A nanobody against a Caulobacter DUF6883 domain-containing protein

The surface covered by this nanobody comprises a helix, the loop leading into it and a nearby strand of a DUF6883 domain-containing protein from Caulobacter. None of these binders was made or assayed, so all structures and binding effects are computed predictions.

Target sequence: MKLPGGESVQIDPRKLVDYALSPTHPVGKHKARLFASRLGLTQADAPALEAALRIAAASQDATLIKSDAWGQRWQIDFMFQFGALSAMITSGWIVPADGSAVRLTSVFIARDPG

Starting nanobody: QVQLQESGGGLVQSGGSLRLSCAASRNISSFYSMGWYRQAPGNQRELVASITSDGSTNYVDSVKGRFTISRDIAENTVYLQMNSLNPEDTAVYYCKGYAVSGFTVDSYWGKGTQVTVSS

Co-folded model of the target and the binder:
Amino acid sequence: MKLPGGESVQIDPRKLVDYALSPTHPVGKHKARLFASRLGLTQADAPALEAALRIAAASQDATLIKSDAWGQRWQIDFMFQFGALSAMITSGWIVPADGSAVRLTSVFIARDPG
Amino acid sequence: QVQLQESGGGLVQSGGSLRLSCAASRNISSFYSMGWYRQAPGNQRELVASITSDGSTNYVDSVKGRFTISRDIAENTVYLQMNSLNPEDTAVYYCKGYAVSGFTVDSYWGKGTQVTVSS
């Protein structure tokens, strides 16, 4: 099953630069640490992560997590390679009920079980 | 396999202008994103401006309204027009490109060009 509207998504660059890849954000720094250690991907590499997220949204199977009056929340997991390193990425998306553009809600390195 | 070469750096007085060029050894439309980064002594390399394959641009707040990123696909060149320069813009400026194939992204850096803004 594909993400509805996945070929035309919105990715706020601040969600990448100021949160998920931010080494100083109080919560996001934990995500940023994993991106750096697992992929060598830092805040300056936000364009690389954005490119992968756009491809994933347009092409990968997605899982519907929740549906309510405000819209649908979807998850896409994909294997991402940055240079010589690779890691599984988990991404969250919202398909708003009002028909506005699908947008990224979360992104992080998928954790190993244990 | 991909080479990026910057030019156009130099010494300029405060309030002046420079245009940086980044020539690529392959078709620049094949990059998802190309951009300019800068590094002052003692600091980390930071994004200045970027342009994506669809022509969309992004700028760090400190350069908005003063710097313009552009590209010439026929010449395989990305430009940074820098106006109203001040001493805080002094840095080595690097060109960077991100090449995408499926879920694989490779990055390529240029060698850098020095920009020095005197008071």

Residues are numbered sequentially along each chain, without an antibody numbering scheme. Every substitution was made in the binder and judged against the current lead, initially the starting nanobody.

1. The Y98E form of the binder was predicted to grip the target far less tightly. In CDR3, Tyr98 had lain against the target's Asp45, Pro47, Ala48 and Phe82, hydrogen-bonding to Asp45 and the Ala44 backbone. The glutamate variant could not be placed reliably, plausibly because it lost the ring and brought a negative charge near Asp45.

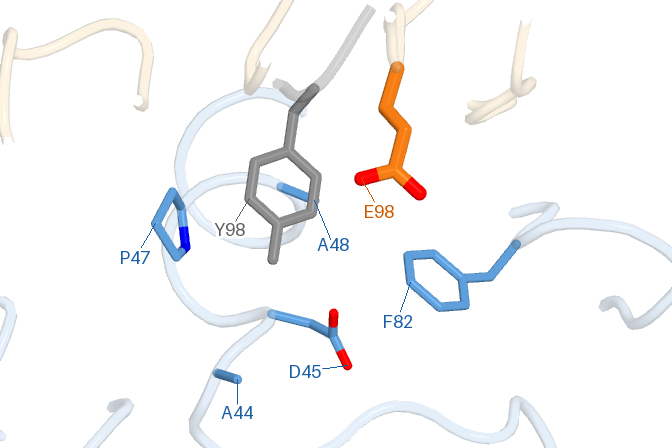
Y98E beside target Ala44, Asp45, Pro47, Ala48 and Phe82, with the old side chain gray, the new one orange and target residues blue. In every panel, a dashed line is a polar contact in that particular model; a bond that most other predictions lack is treated as absent in the text.

2. Relative to the current lead, S33G made the predicted interaction weaker. Ser33, in CDR1, had only grazed the target's Pro47, and the glycine variant had no dependable binding geometry. So slight a contact hardly explains the loss, though glycine may have loosened the loop.

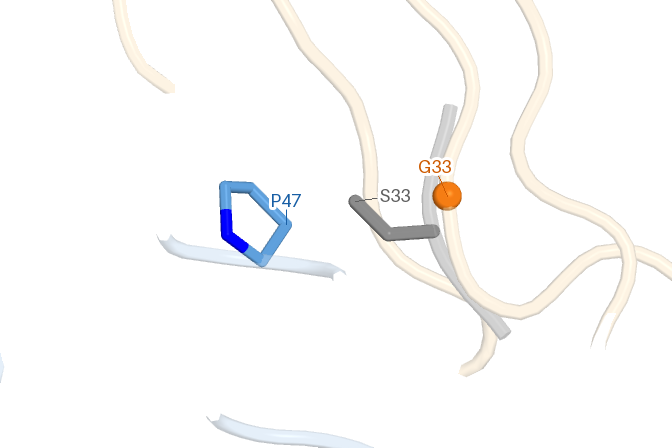
S33G near target Pro47.

3. Applied to the current lead, Y98H disfavored binding in the model. The complex became too uncertain to assign contacts. Histidine's smaller, more polar ring was probably a poor replacement for tyrosine against the target's Pro47 and Ala48.

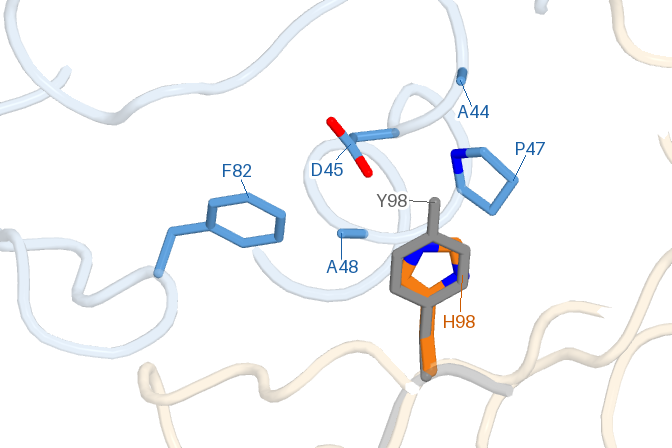
Y98H with target Ala44, Asp45, Pro47, Ala48 and Phe82.

4. Y98F was predicted to make the nanobody bind better, and this variant became the current lead. Phe98 still rested against the target's Asp45, Pro47 and Ala48 but gave up the hydrogen bonds and the Phe82 contact, while the binder's Ser107 now met Phe82. The site apparently valued the nonpolar ring above the hydroxyl, whose hydrogen bonds may not have repaid the cost of shedding water.

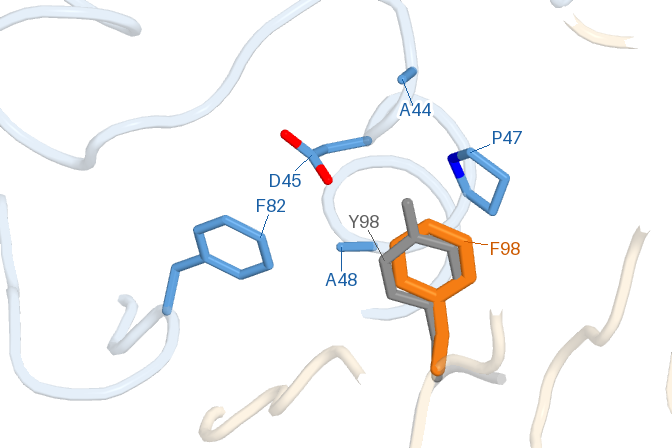
Y98F with target Ala44, Asp45, Pro47, Ala48 and Phe82.

5. K96N was a loss for predicted binding. Lys96, at the base of CDR3, had formed a salt bridge with the target's Asp45, whereas the shorter, neutral asparagine made no lasting contact. Both reach and positive charge probably mattered here.

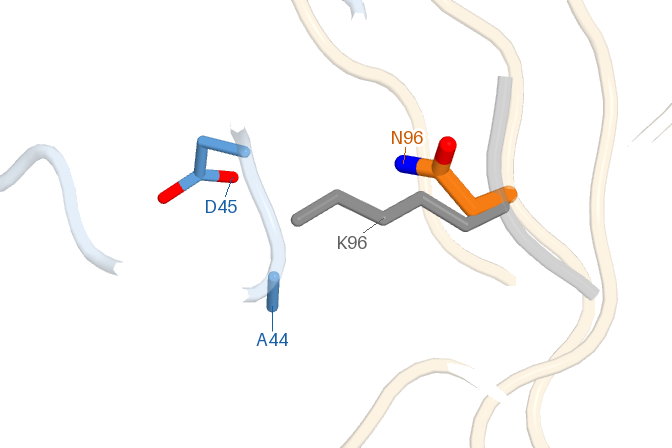
K96N near target Ala44 and Asp45.

6. With Y32E, the binder's modelled grip was much weaker. Tyr32 of CDR1 had covered Pro47, Glu50 and Ala51 on the target helix and hydrogen-bonded to Glu50. No convincing complex emerged with glutamate, which likely sacrificed that coverage and repelled Glu50.

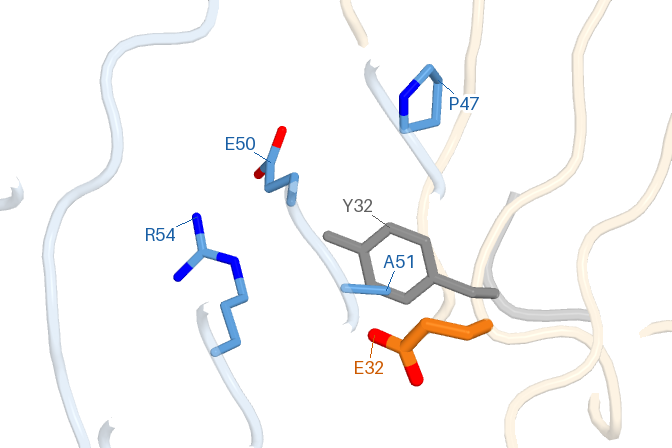
Y32E with target Pro47, Glu50, Ala51 and Arg54.

7. F103Y made the computed interaction far weaker than the current lead's. Phe103 of CDR3 had nestled among the target's Ile55, Ala56, Gln60 and Phe78, with its backbone hydrogen-bonded to that of Gln81. The tyrosine variant's position was uncertain, suggesting that this largely hydrophobic pocket could not accommodate an added hydroxyl.

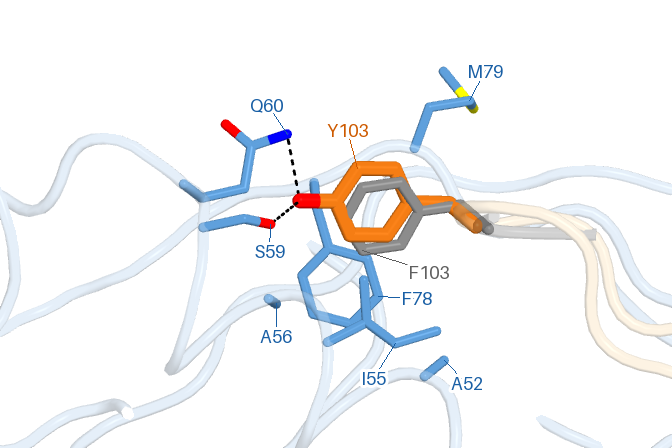
F103Y among target Ala52, Ile55, Ala56, Gln60 and Phe78.

8. A99L favored binding in the prediction and was carried forward with Y98F. Neither alanine nor leucine at this CDR3 position touched the target consistently, so contacts do not explain the gain. Leucine may have helped support the loop's shape.

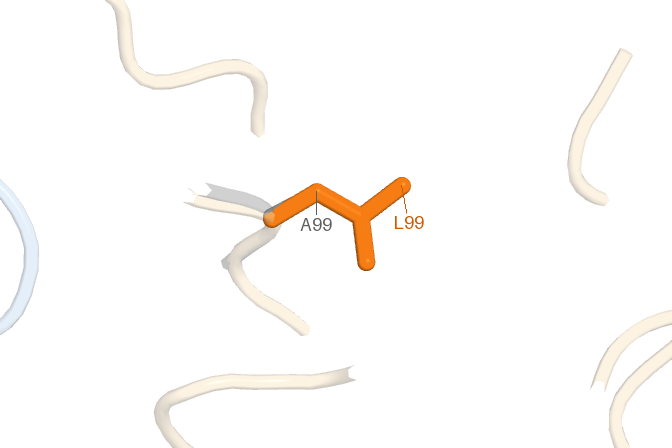
A99L, with no target residue close enough to be drawn.

9. Together, F98V and S107F were predicted to make the nanobody bind much worse. Val98 kept none of the ring's contacts, while Phe107 reached the target's Gly83 as well as Phe82. The binder's Tyr32 gained contact with Pro47, including a hydrogen bond to its backbone, and Phe103 met Phe80. However, the framework's Tyr37 lost its hydrogen bond to the target's Ala44, and Trp109 lost contact with the same residue. The binder seemed to have shifted, and either substitution could have been responsible.

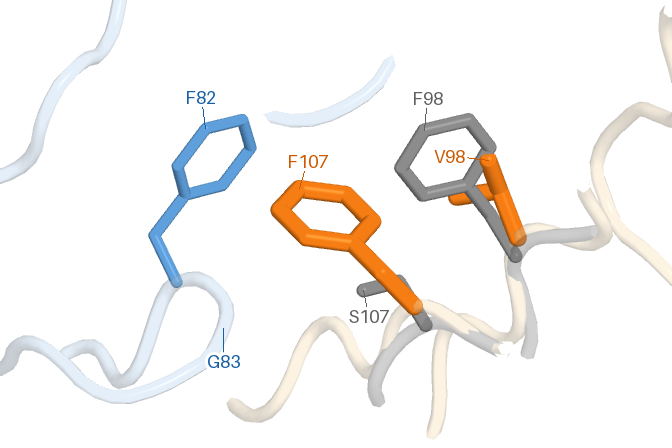
F98V and S107F near target Phe82 and Gly83, with the old binder laid onto the new pose.

10. The pair S33Y and G102L was a predicted loss for binding. Tyr33 made fuller contact with the target's Pro47 than serine had, and the binder's Phe98 gained contact with Phe82. Leu102 in CDR3, like the glycine before it, only brushed the target's Ile55. These contacts do not account for the decline, and the two effects cannot be separated.

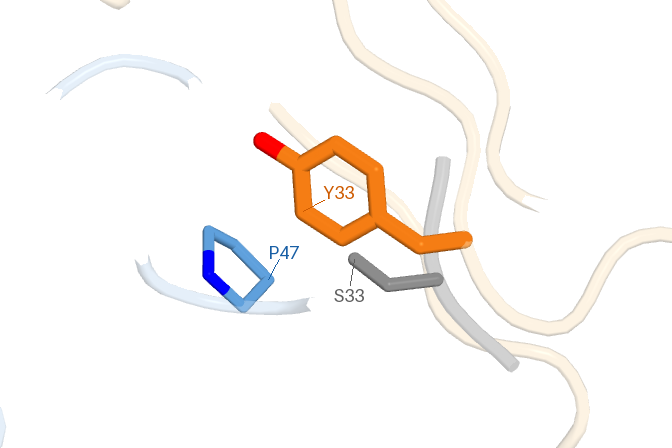
S33Y near target Pro47.

11. The form carrying S33L and M34I was expected to hold the target more tightly, and both substitutions joined the current lead. Leu33 settled against the target's Pro47, which serine had scarcely reached, while neither Met34 nor Ile34 engaged the target steadily. Leucine suits proline's nonpolar ring, but Tyr33 had also made that contact in a variant that fared worse. The gain could reflect leucine's shape, an internal effect of Ile34, or both.

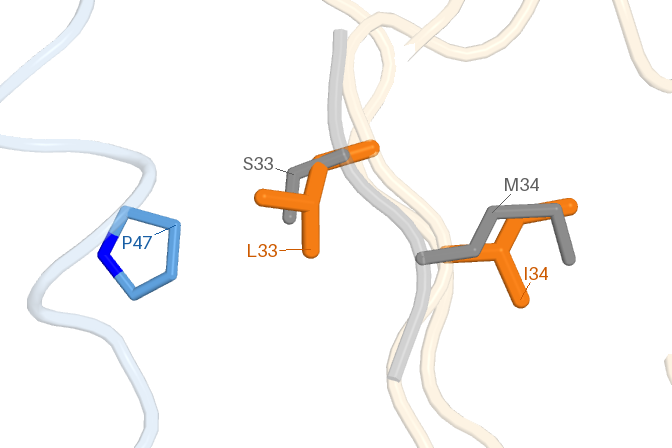
S33L and M34I, with target Pro47.

12. Relative to the current lead, the reversion F98Y greatly weakened the predicted interaction. Tyr98 hydrogen-bonded to the target's Asp45 and touched Ala48 and Phe82, but no longer lay against Asp45 or Pro47. The binder's Ser107 also lost Phe82, and Trp109 lost Ala44. Satisfying the hydroxyl may have drawn the ring out of its better position, consistent with the earlier preference for phenylalanine.

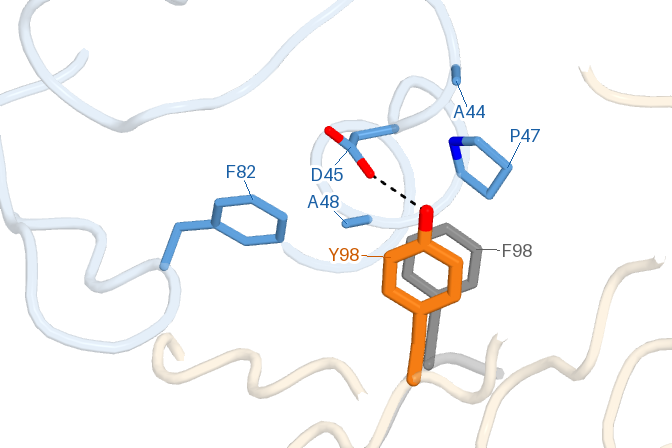
F98Y with target Ala44, Asp45, Pro47, Ala48 and Phe82.

13. Applied together, L33I and F103V strongly disfavored modelled binding. Leu33 had covered the target's Pro47, and Phe103 had filled its pocket, which now included Ala52. The variant could not be positioned with confidence. Valine probably left much of the pocket empty, although isoleucine's different branching may also have contributed.

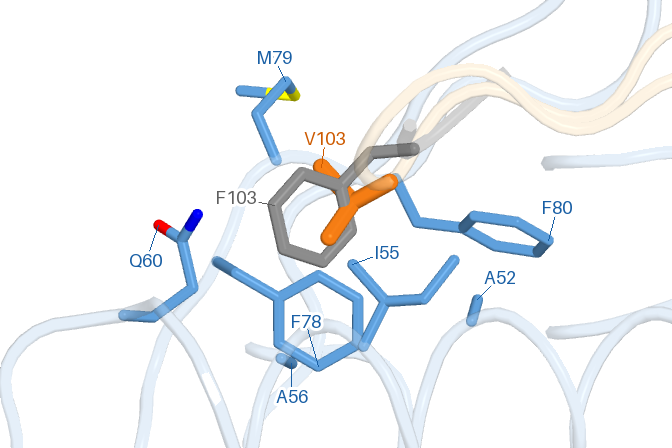
F103V among target Ala52, Ile55, Ala56, Gln60 and Phe78.

14. With T104Y, the nanobody was predicted to bind about as well as before, and the current lead was retained. Threonine and tyrosine both leaned on the target's Gln81. This CDR3 side chain probably pointed away from the pocket, leaving room for a ring that added little.

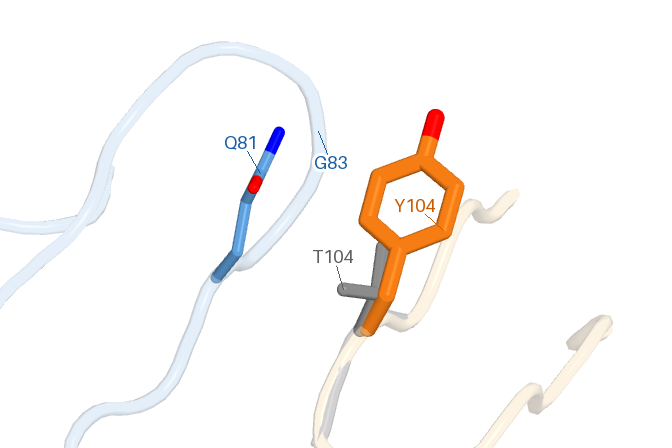
T104Y near target Gln81 and Gly83.

15. Combining L33Y with F103W was a large loss for computed binding. Neither the contact with the target's Pro47 nor the pocket contacts could be confirmed, because the complex was poorly defined. Tryptophan may have been too bulky for the pocket, but Tyr33 had already appeared in an unfavorable pair and could have shared the responsibility.

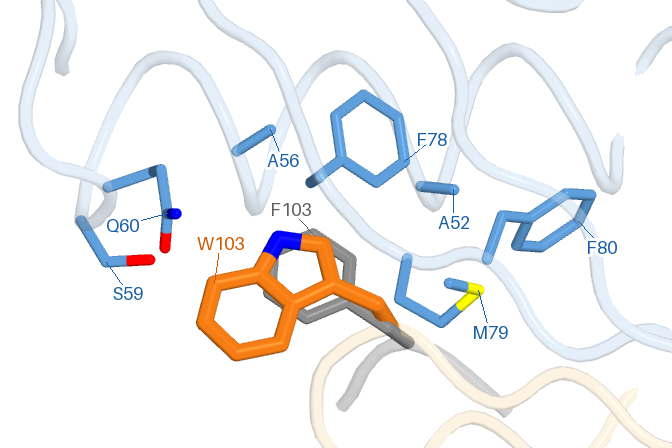
F103W among target Ala52, Ala56, Gln60, Phe78 and Phe80.

16. The V105I form was predicted to grip less tightly. Like valine, Ile105 in CDR3 contacted the target's Ala48, Phe80 and Phe82 and kept the backbone hydrogen bonds to Gln81 and Gly83. The binder's Val100, however, lost its contact with Ala51. The extra carbon may have nudged the loop away from the helix.

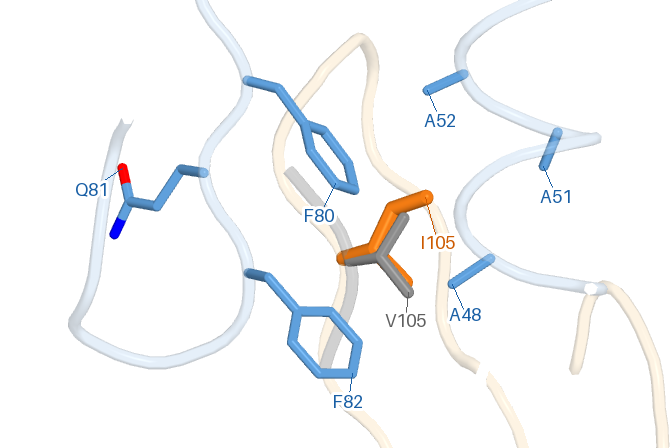
V105I with target Ala48, Ala51, Phe80, Gln81 and Phe82.

17. S107Y made the modelled interaction much weaker than the current lead's. Tyr107 added the target's Gly83 to serine's contact with Phe82. Meanwhile the binder's Phe98 exchanged Pro47 for Phe82, Val100 lost Ala51, and Trp109 lost Ala44. A large ring here seemed to displace the surrounding interface, as may also have happened with Phe107.

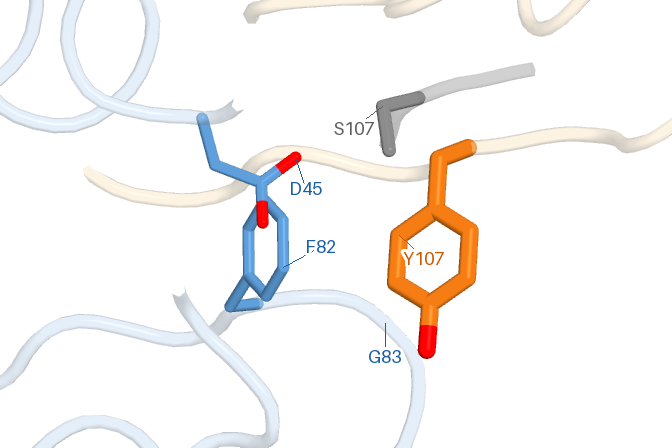
S107Y near target Asp45, Phe82 and Gly83.

The best design overall came from variant 11 and carried S33L, M34I, Y98F and A99L. It was predicted to bind far better than the starting nanobody, with a confidently modelled interface.

Final nanobody: QVQLQESGGGLVQSGGSLRLSCAASRNISSFYLIGWYRQAPGNQRELVASITSDGSTNYVDSVKGRFTISRDIAENTVYLQMNSLNPEDTAVYYCKGFLVSGFTVDSYWGKGTQVTVSS

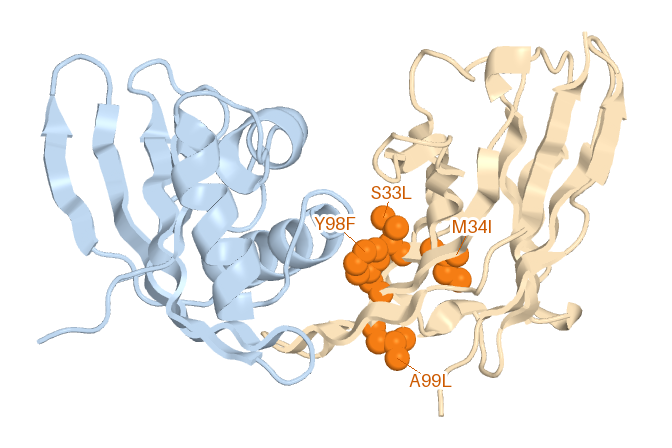
The whole final complex, with the target pale blue, the binder pale orange and side chains that differ from the start as orange spheres.

For this target, the predictions favored closely fitted nonpolar side chains, supported by a salt bridge and backbone hydrogen bonds. In the binder, they favored phenylalanine at 103 for the pocket between helix and strand, phenylalanine at 98 against the target's Asp45, Pro47 and Ala48, and valine at 105, whose backbone paired with the target's Gln81 and Gly83. Lysine at 96 complemented the target's Asp45, tyrosine at 32 covered the helix, and the framework's Tyr37 and Trp109 held the target's Ala44. Leu33 with Ile34 was favorable as a pair, Leu99 helped without steady contact, and position 104 tolerated a larger side chain.

The predictions argued against glutamate at binder positions 32 and 98, glycine at 33, histidine at 98, loss of the charge at 96, a ring hydroxyl at 98 or 103, and extra bulk at 105 or 107. An added hydrogen bond or contact was not enough when the neighboring fit suffered.